The target is an ECF-subfamily RNA polymerase sigma-70 factor from Fodinibius: MKGIDDHILVQRIKEGDRESFKKLYNRYHQPLYYLSKKYLKDEIFAKDAVQDIFVKVWKKRDELNASSSIKSFLFTMLKNHLLNMIRDKKNHRKILNELKHTDFSSSVSNPIENKVIYSEYLDFLKKAIKKLSPAERKVFQMKSFEGLSNDEIAERNEVSVNTVKTQYYLSSKFVRNYLKKHADLFIFLIVSLFQVKDSF

The starting binder is an antibody Fv: VH: QVQLQQPGAELVKPGASVKLSCKASGYGSLLSPIHWVKQRPGHGLEWIGEIFLLTEDTNYNEKIQKKATLTADKSSSTAFMQLSSLTSEDSAVYYCARKANRGGFAVWGAGTTVTVSS VL: DILLTQSPAILSVSPGERVSFSCRASQSVKNRLHWYQQRTNGSPRLLIKYASTLESGIPSRFSGSGSGTDFTLSINSVESEDIANYYCQQSRRLPWTFGSGTKLEIK

Numbering is sequential along each chain. Binder residues are marked VH or VL, and unmarked residues belong to the target. All structures, and all gains, losses and ties, are computed rather than measured.

The site is mostly helical. VH CDR-H1 and CDR-H2 cover a largely hydrophobic surface formed by L122, L125, I129 and F145, bordered by K130, R137 and Q141. CDR-H3 meets E146 and the loop that follows it, while VL faces E152, E155 and R156.

## VH S32K and A100G

The first variant combines VH S32K and A100G. VH S32, in CDR-H1, only grazes F145, and VH A100, in CDR-H3, has no lasting contact. With these mutations, the binder may well bind the target much as before. The pose shifts and VH R102 loses its hydrogen bond to the G147 backbone, but neither new residue engages the target further. The starting design is kept.

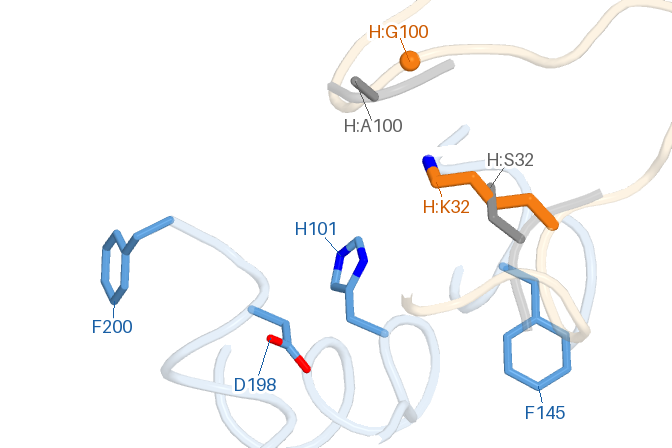
VH S32K and A100G near F145, D198 and F200, with old side chains in gray, new ones in orange and target residues in blue. Dashes in these pictures mark polar contacts in a single prediction; the description keeps to bonds found in a majority of the models.

## VH P33A and K99R

VH P33A and K99R change two neighbors of E146: the CDR-H1 proline packs against it, and the CDR-H3 lysine forms a salt bridge with it. Of the starting design and this variant, the better predicted binder is the variant. Both interactions persist, although the hydrogen bond from VH R102 to G147 is lost. Arginine's broad guanidinium group may suit the carboxylate better, or alanine may relax the loop, but their contributions cannot be separated. Both mutations are carried forward.

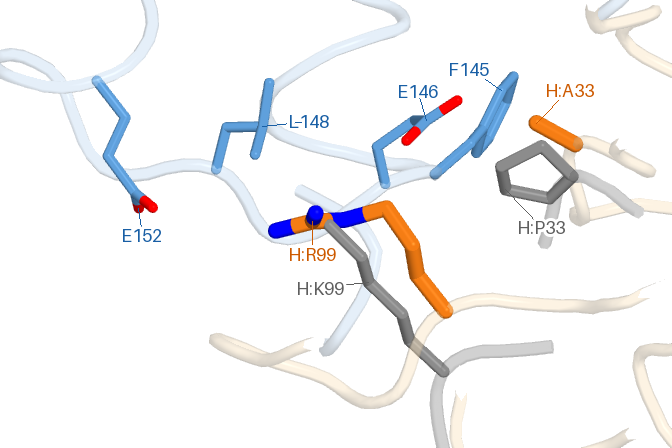
VH P33A and K99R beside F145, E146, L148 and E152.

## VH L54M

VH L54M replaces a CDR-H2 leucine that rests on L122, L125 and K126. Following this mutation, the modelled complex is far less stable. Methionine misses L122, and nearby VH F52 and T55 lose their packing on F145 and I129. Contacts gained elsewhere do not compensate. Branched leucine probably fits this helical surface better than a flexible, linear chain, and it is retained.

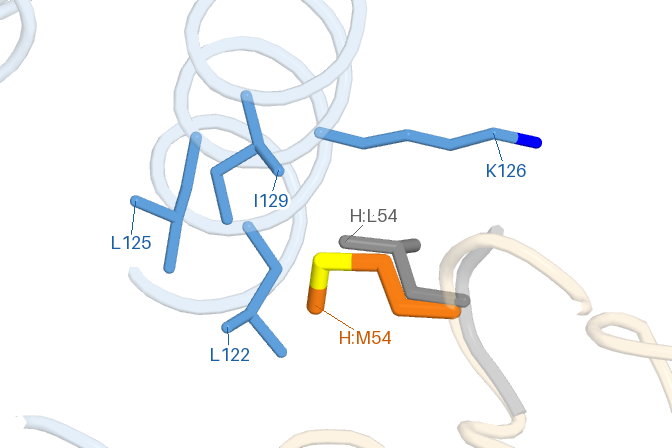
VH L54M beside L122, L125, K126 and I129, with the old binder laid onto the new pose.

## VH Y27E and F52L

VH Y27E alters a CDR-H1 residue with no steady contact, while VH F52L replaces a CDR-H2 ring lying against Q141, F145 and E146. Against the best design so far, this variant loses heavily on predicted affinity. The pose shifts, VH L52 falls short of E146, and VH H35 loses its hydrogen bond to that glutamate. Since VH E27 makes no lasting contact either, the missing ring is the likelier cause. Neither mutation is kept.

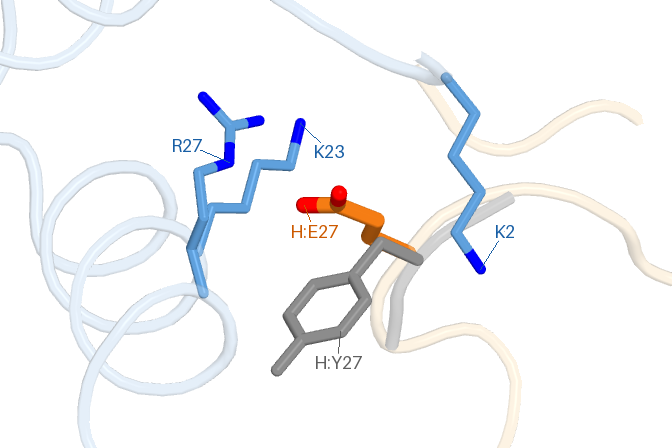
VH Y27E with K2, K23 and R27, the old binder laid onto the new pose.

## VH L31F and F52L

Here VH F52L is paired with VH L31F, at a CDR-H1 position that packs on F145. With this pair, the binder may well bind the target far less avidly. VH F31 reaches widely, touching Y118, L122, L125, F145 and F194, but VH L52 retains only Q141, and the bond between VH H35 and E146 again disappears. The repeated loss points to a need for the ring at VH 52, although F52L is never tested alone. The pair is discarded.

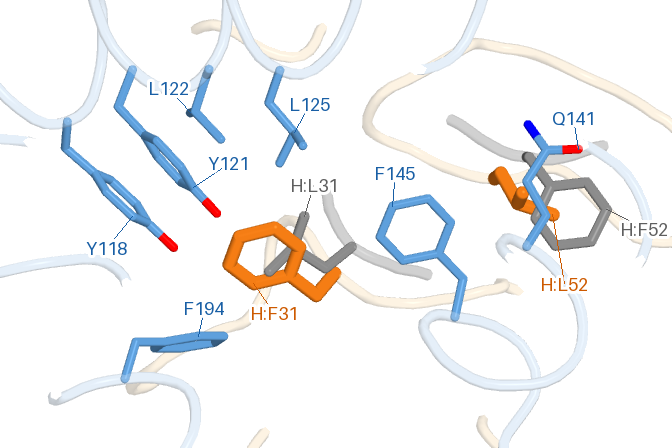
VH L31F and F52L among Y118, L122, L125, Q141, F145 and F194.

## VH Y27R and T55S

VH Y27R revisits the unengaged tyrosine, and VH T55S trims a CDR-H2 threonine that packs on I129 and Q141 and hydrogen-bonds to Q141 and, through a backbone bond, K130. Of the best design so far and this variant, neither is clearly the better predicted binder. VH R27 finds no partner. Serine loses the packing on Q141 but preserves the hydrogen bonds, suggesting that the hydroxyl matters more than the methyl group. The design is left unchanged.

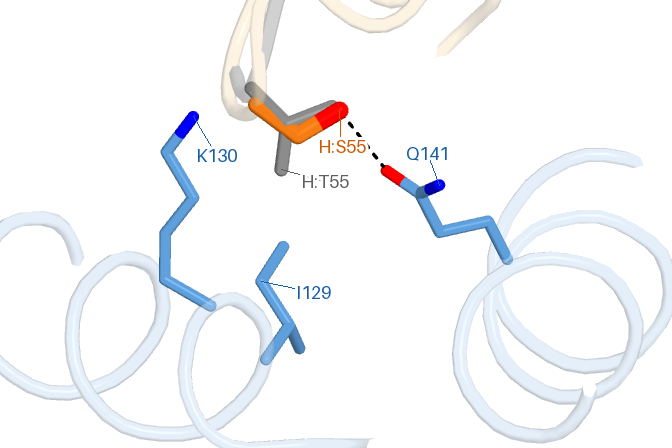
VH T55S beside I129, K130 and Q141.

## VH A33L and VL Y50L

VH A33L enlarges the alanine against E146, and VL Y50L replaces a CDR-L2 tyrosine that both packs on and hydrogen-bonds to E152. Following these mutations, the complex is predicted to be far less stable. The variant cannot be placed reliably on the target, so its contacts are unknown. Crowding at E146 and loss of the tyrosine hydroxyl are both plausible causes, and both mutations are dropped.

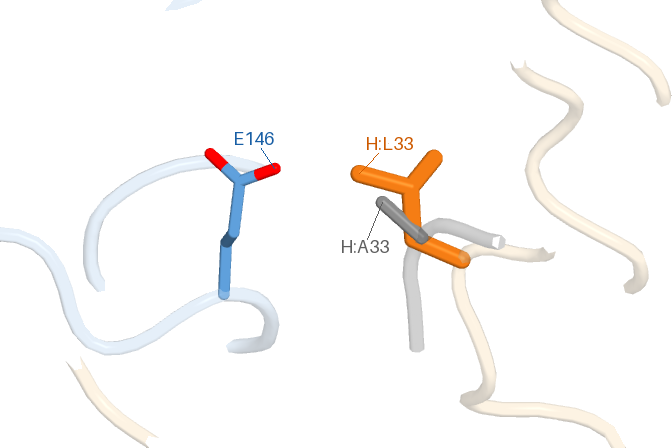
VH A33L beside E146.

## VH R102L and VL W96R

VH R102L and VL W96R alter residues with only glancing contacts, the CDR-H3 arginine with G147 and the CDR-L3 tryptophan with R156. Against the best design so far, the variant loses on computed affinity. VH L102 has no steady contact, while VL R96 brings a positive charge close to R156. Repulsion is a likely explanation, though the leucine may contribute. Neither is adopted.

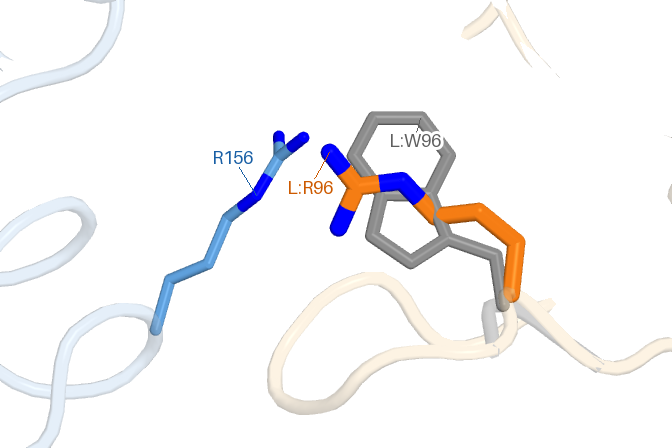
VL W96R beside R156, with the old binder laid onto the new pose.

## VH R99D

VH R99D reverses the charge of the residue that forms a salt bridge with E146. With aspartate here, the binder may well bind the target far less avidly. No dependable pose emerges, but the mutation presumably replaces attraction with repulsion between carboxylates. The arginine stays.

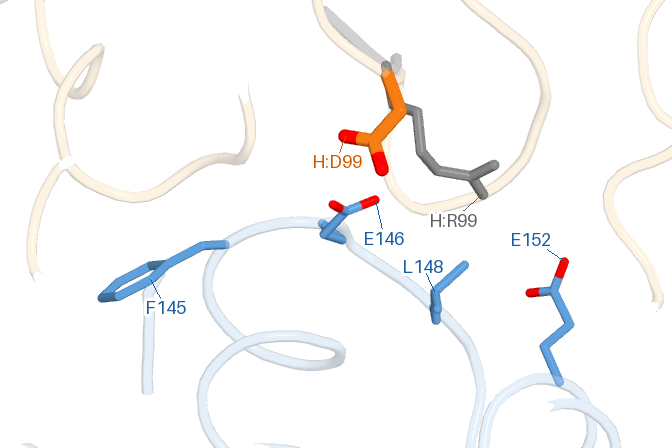
VH R99D near F145, E146, L148 and E152, with the variant laid onto the earlier design's pose.

## VH N101G and R102G

VH N101G and R102G remove adjacent CDR-H3 side chains that merely brush G147. Between the best design so far and this variant, the better predicted binder is the variant. VH G102 now forms a backbone-to-backbone hydrogen bond with E146, while VH G101 lightly touches E146, G147 and K197. The glycines probably let the loop approach more closely or adopt a shape that larger residues resist. They are carried forward together.

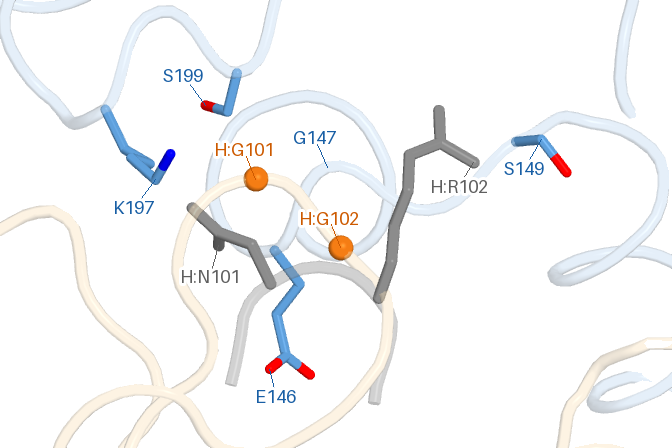
VH N101G and R102G beside E146, G147, S149, K197 and S199.

## VH Y27K and G101D

VH Y27K changes the still unengaged tyrosine, and VH G101D adds a side chain where glycine skims E146, G147 and K197. Following these mutations, the modelled complex is about equally stable. VH K27 packs on D103 and VH D101 remains barely in contact, while VH L31 loses its packing on L122. Glycine thus seems dispensable at VH 101, unless opposing effects cancel. Neither mutation is taken up.

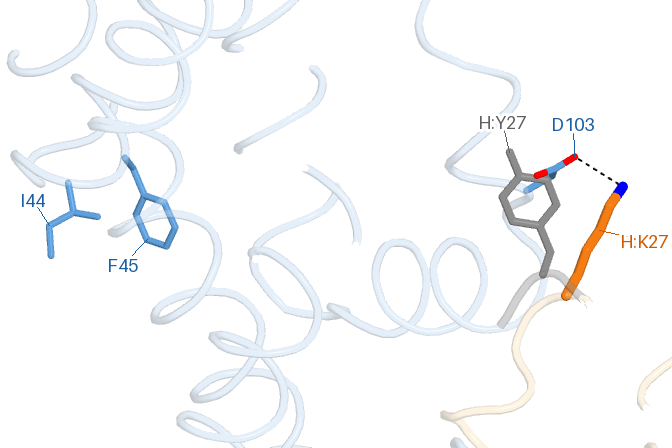
VH Y27K with I44, F45 and D103.

## VL W96L

VL W96L shrinks the tryptophan, which now packs on R156. Against the best design so far, this variant wins on predicted affinity. The leucine has no steady contact, and the salt bridges from VH E50 to R156 and from VH D57 to K130 are lost, so the contacts do not explain the gain. The mutation is carried forward.

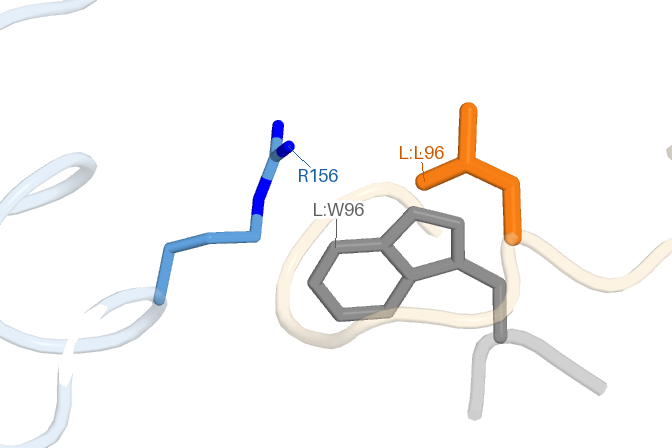
VL W96L beside R156.

## VH L30M and VL Y50R

VH L30M replaces a CDR-H1 leucine resting on L122, and VL Y50R replaces the tyrosine that engages E152. With both, the binder may well bind the target less avidly. Methionine still touches L122, and arginine forms a salt bridge with E152, but the tyrosine's packing is gone, the pose shifts and VH G102 loses its backbone bond to E146. Complementary charge apparently does not make up for these losses. Both mutations are set aside.

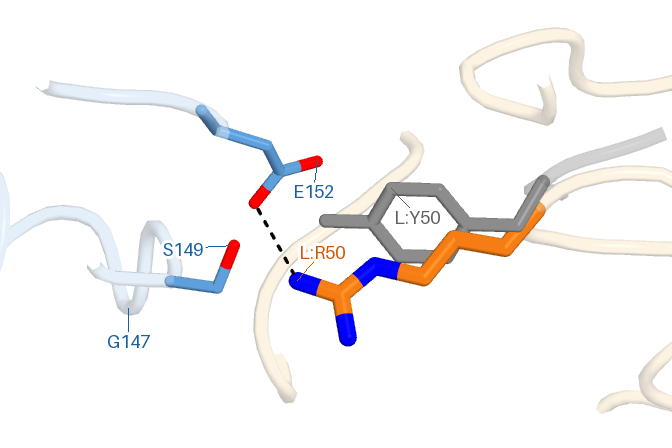
VL Y50R beside G147, S149 and E152.

## VH A33R and VL Y50A

VH A33R places a long cation at the position packing on E146, while VL Y50A removes the ring against E152. Of the best design so far and this variant, the former is by far the better predicted binder. VH R33 gains a salt bridge with E146 and a hydrogen bond to Q141, but the pose shifts, VH H35 and F52 lose their hold on E146, and VL A50 has no lasting contact. Crowding, the missing tyrosine or both may be responsible. Neither mutation is kept.

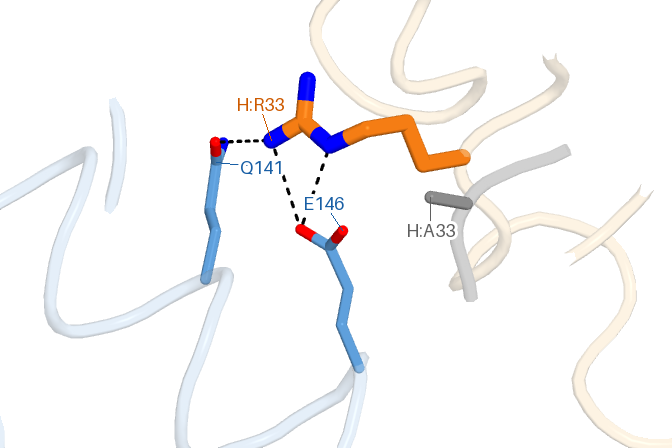
VH A33R beside Q141 and E146.

## The resulting design

The best design overall carries VH P33A, K99R, N101G and R102G with VL W96L: VH: QVQLQQPGAELVKPGASVKLSCKASGYGSLLSAIHWVKQRPGHGLEWIGEIFLLTEDTNYNEKIQKKATLTADKSSSTAFMQLSSLTSEDSAVYYCARRAGGGGFAVWGAGTTVTVSS VL: DILLTQSPAILSVSPGERVSFSCRASQSVKNRLHWYQQRTNGSPRLLIKYASTLESGIPSRFSGSGSGTDFTLSINSVESEDIANYYCQQSRRLPLTFGSGTKLEIK

It is predicted to bind far better than the starting design, and its interface is modelled with confidence.

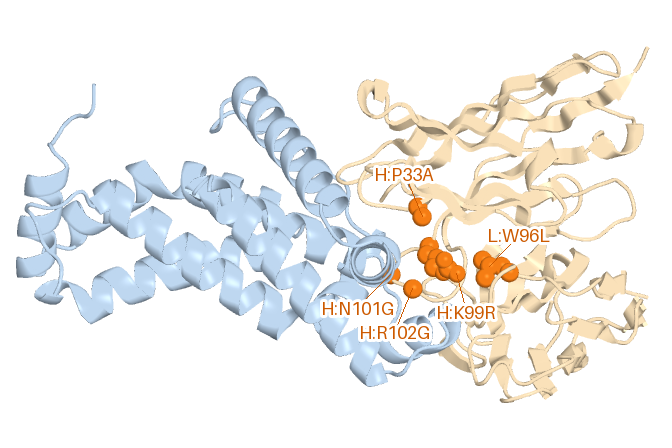
The final complex, with the target in pale blue, the binder in pale orange and side chains that differ from the start as orange spheres.

The predictions favor a binder organized around E146, with a positive side chain at VH 99, a hydrogen bond from VH H35 and a backbone bond from glycine at VH 102. On the hydrophobic surface they favor leucine at VH 54 and probably phenylalanine at VH 52, supported by VH L30 and L31. A small hydroxyl residue at VH 55 suits Q141. Around the rim, VH D57 pairs with R137, VH K74 with D123, and basic VL residues with E155 and E158, although these pairings are untested.

Alanine at VH 33 and tyrosine at VL 50 are the safer choices, though every replacement of either came with a second mutation. Leucine is preferred to tryptophan at VL 96, while VH 27, 32, 100 and 101 appear more tolerant. The predictions argue against an acid at VH 99, a cation at VL 96 facing R156, methionine at VH 54, and new contacts gained at the expense of the existing arrangement around E146.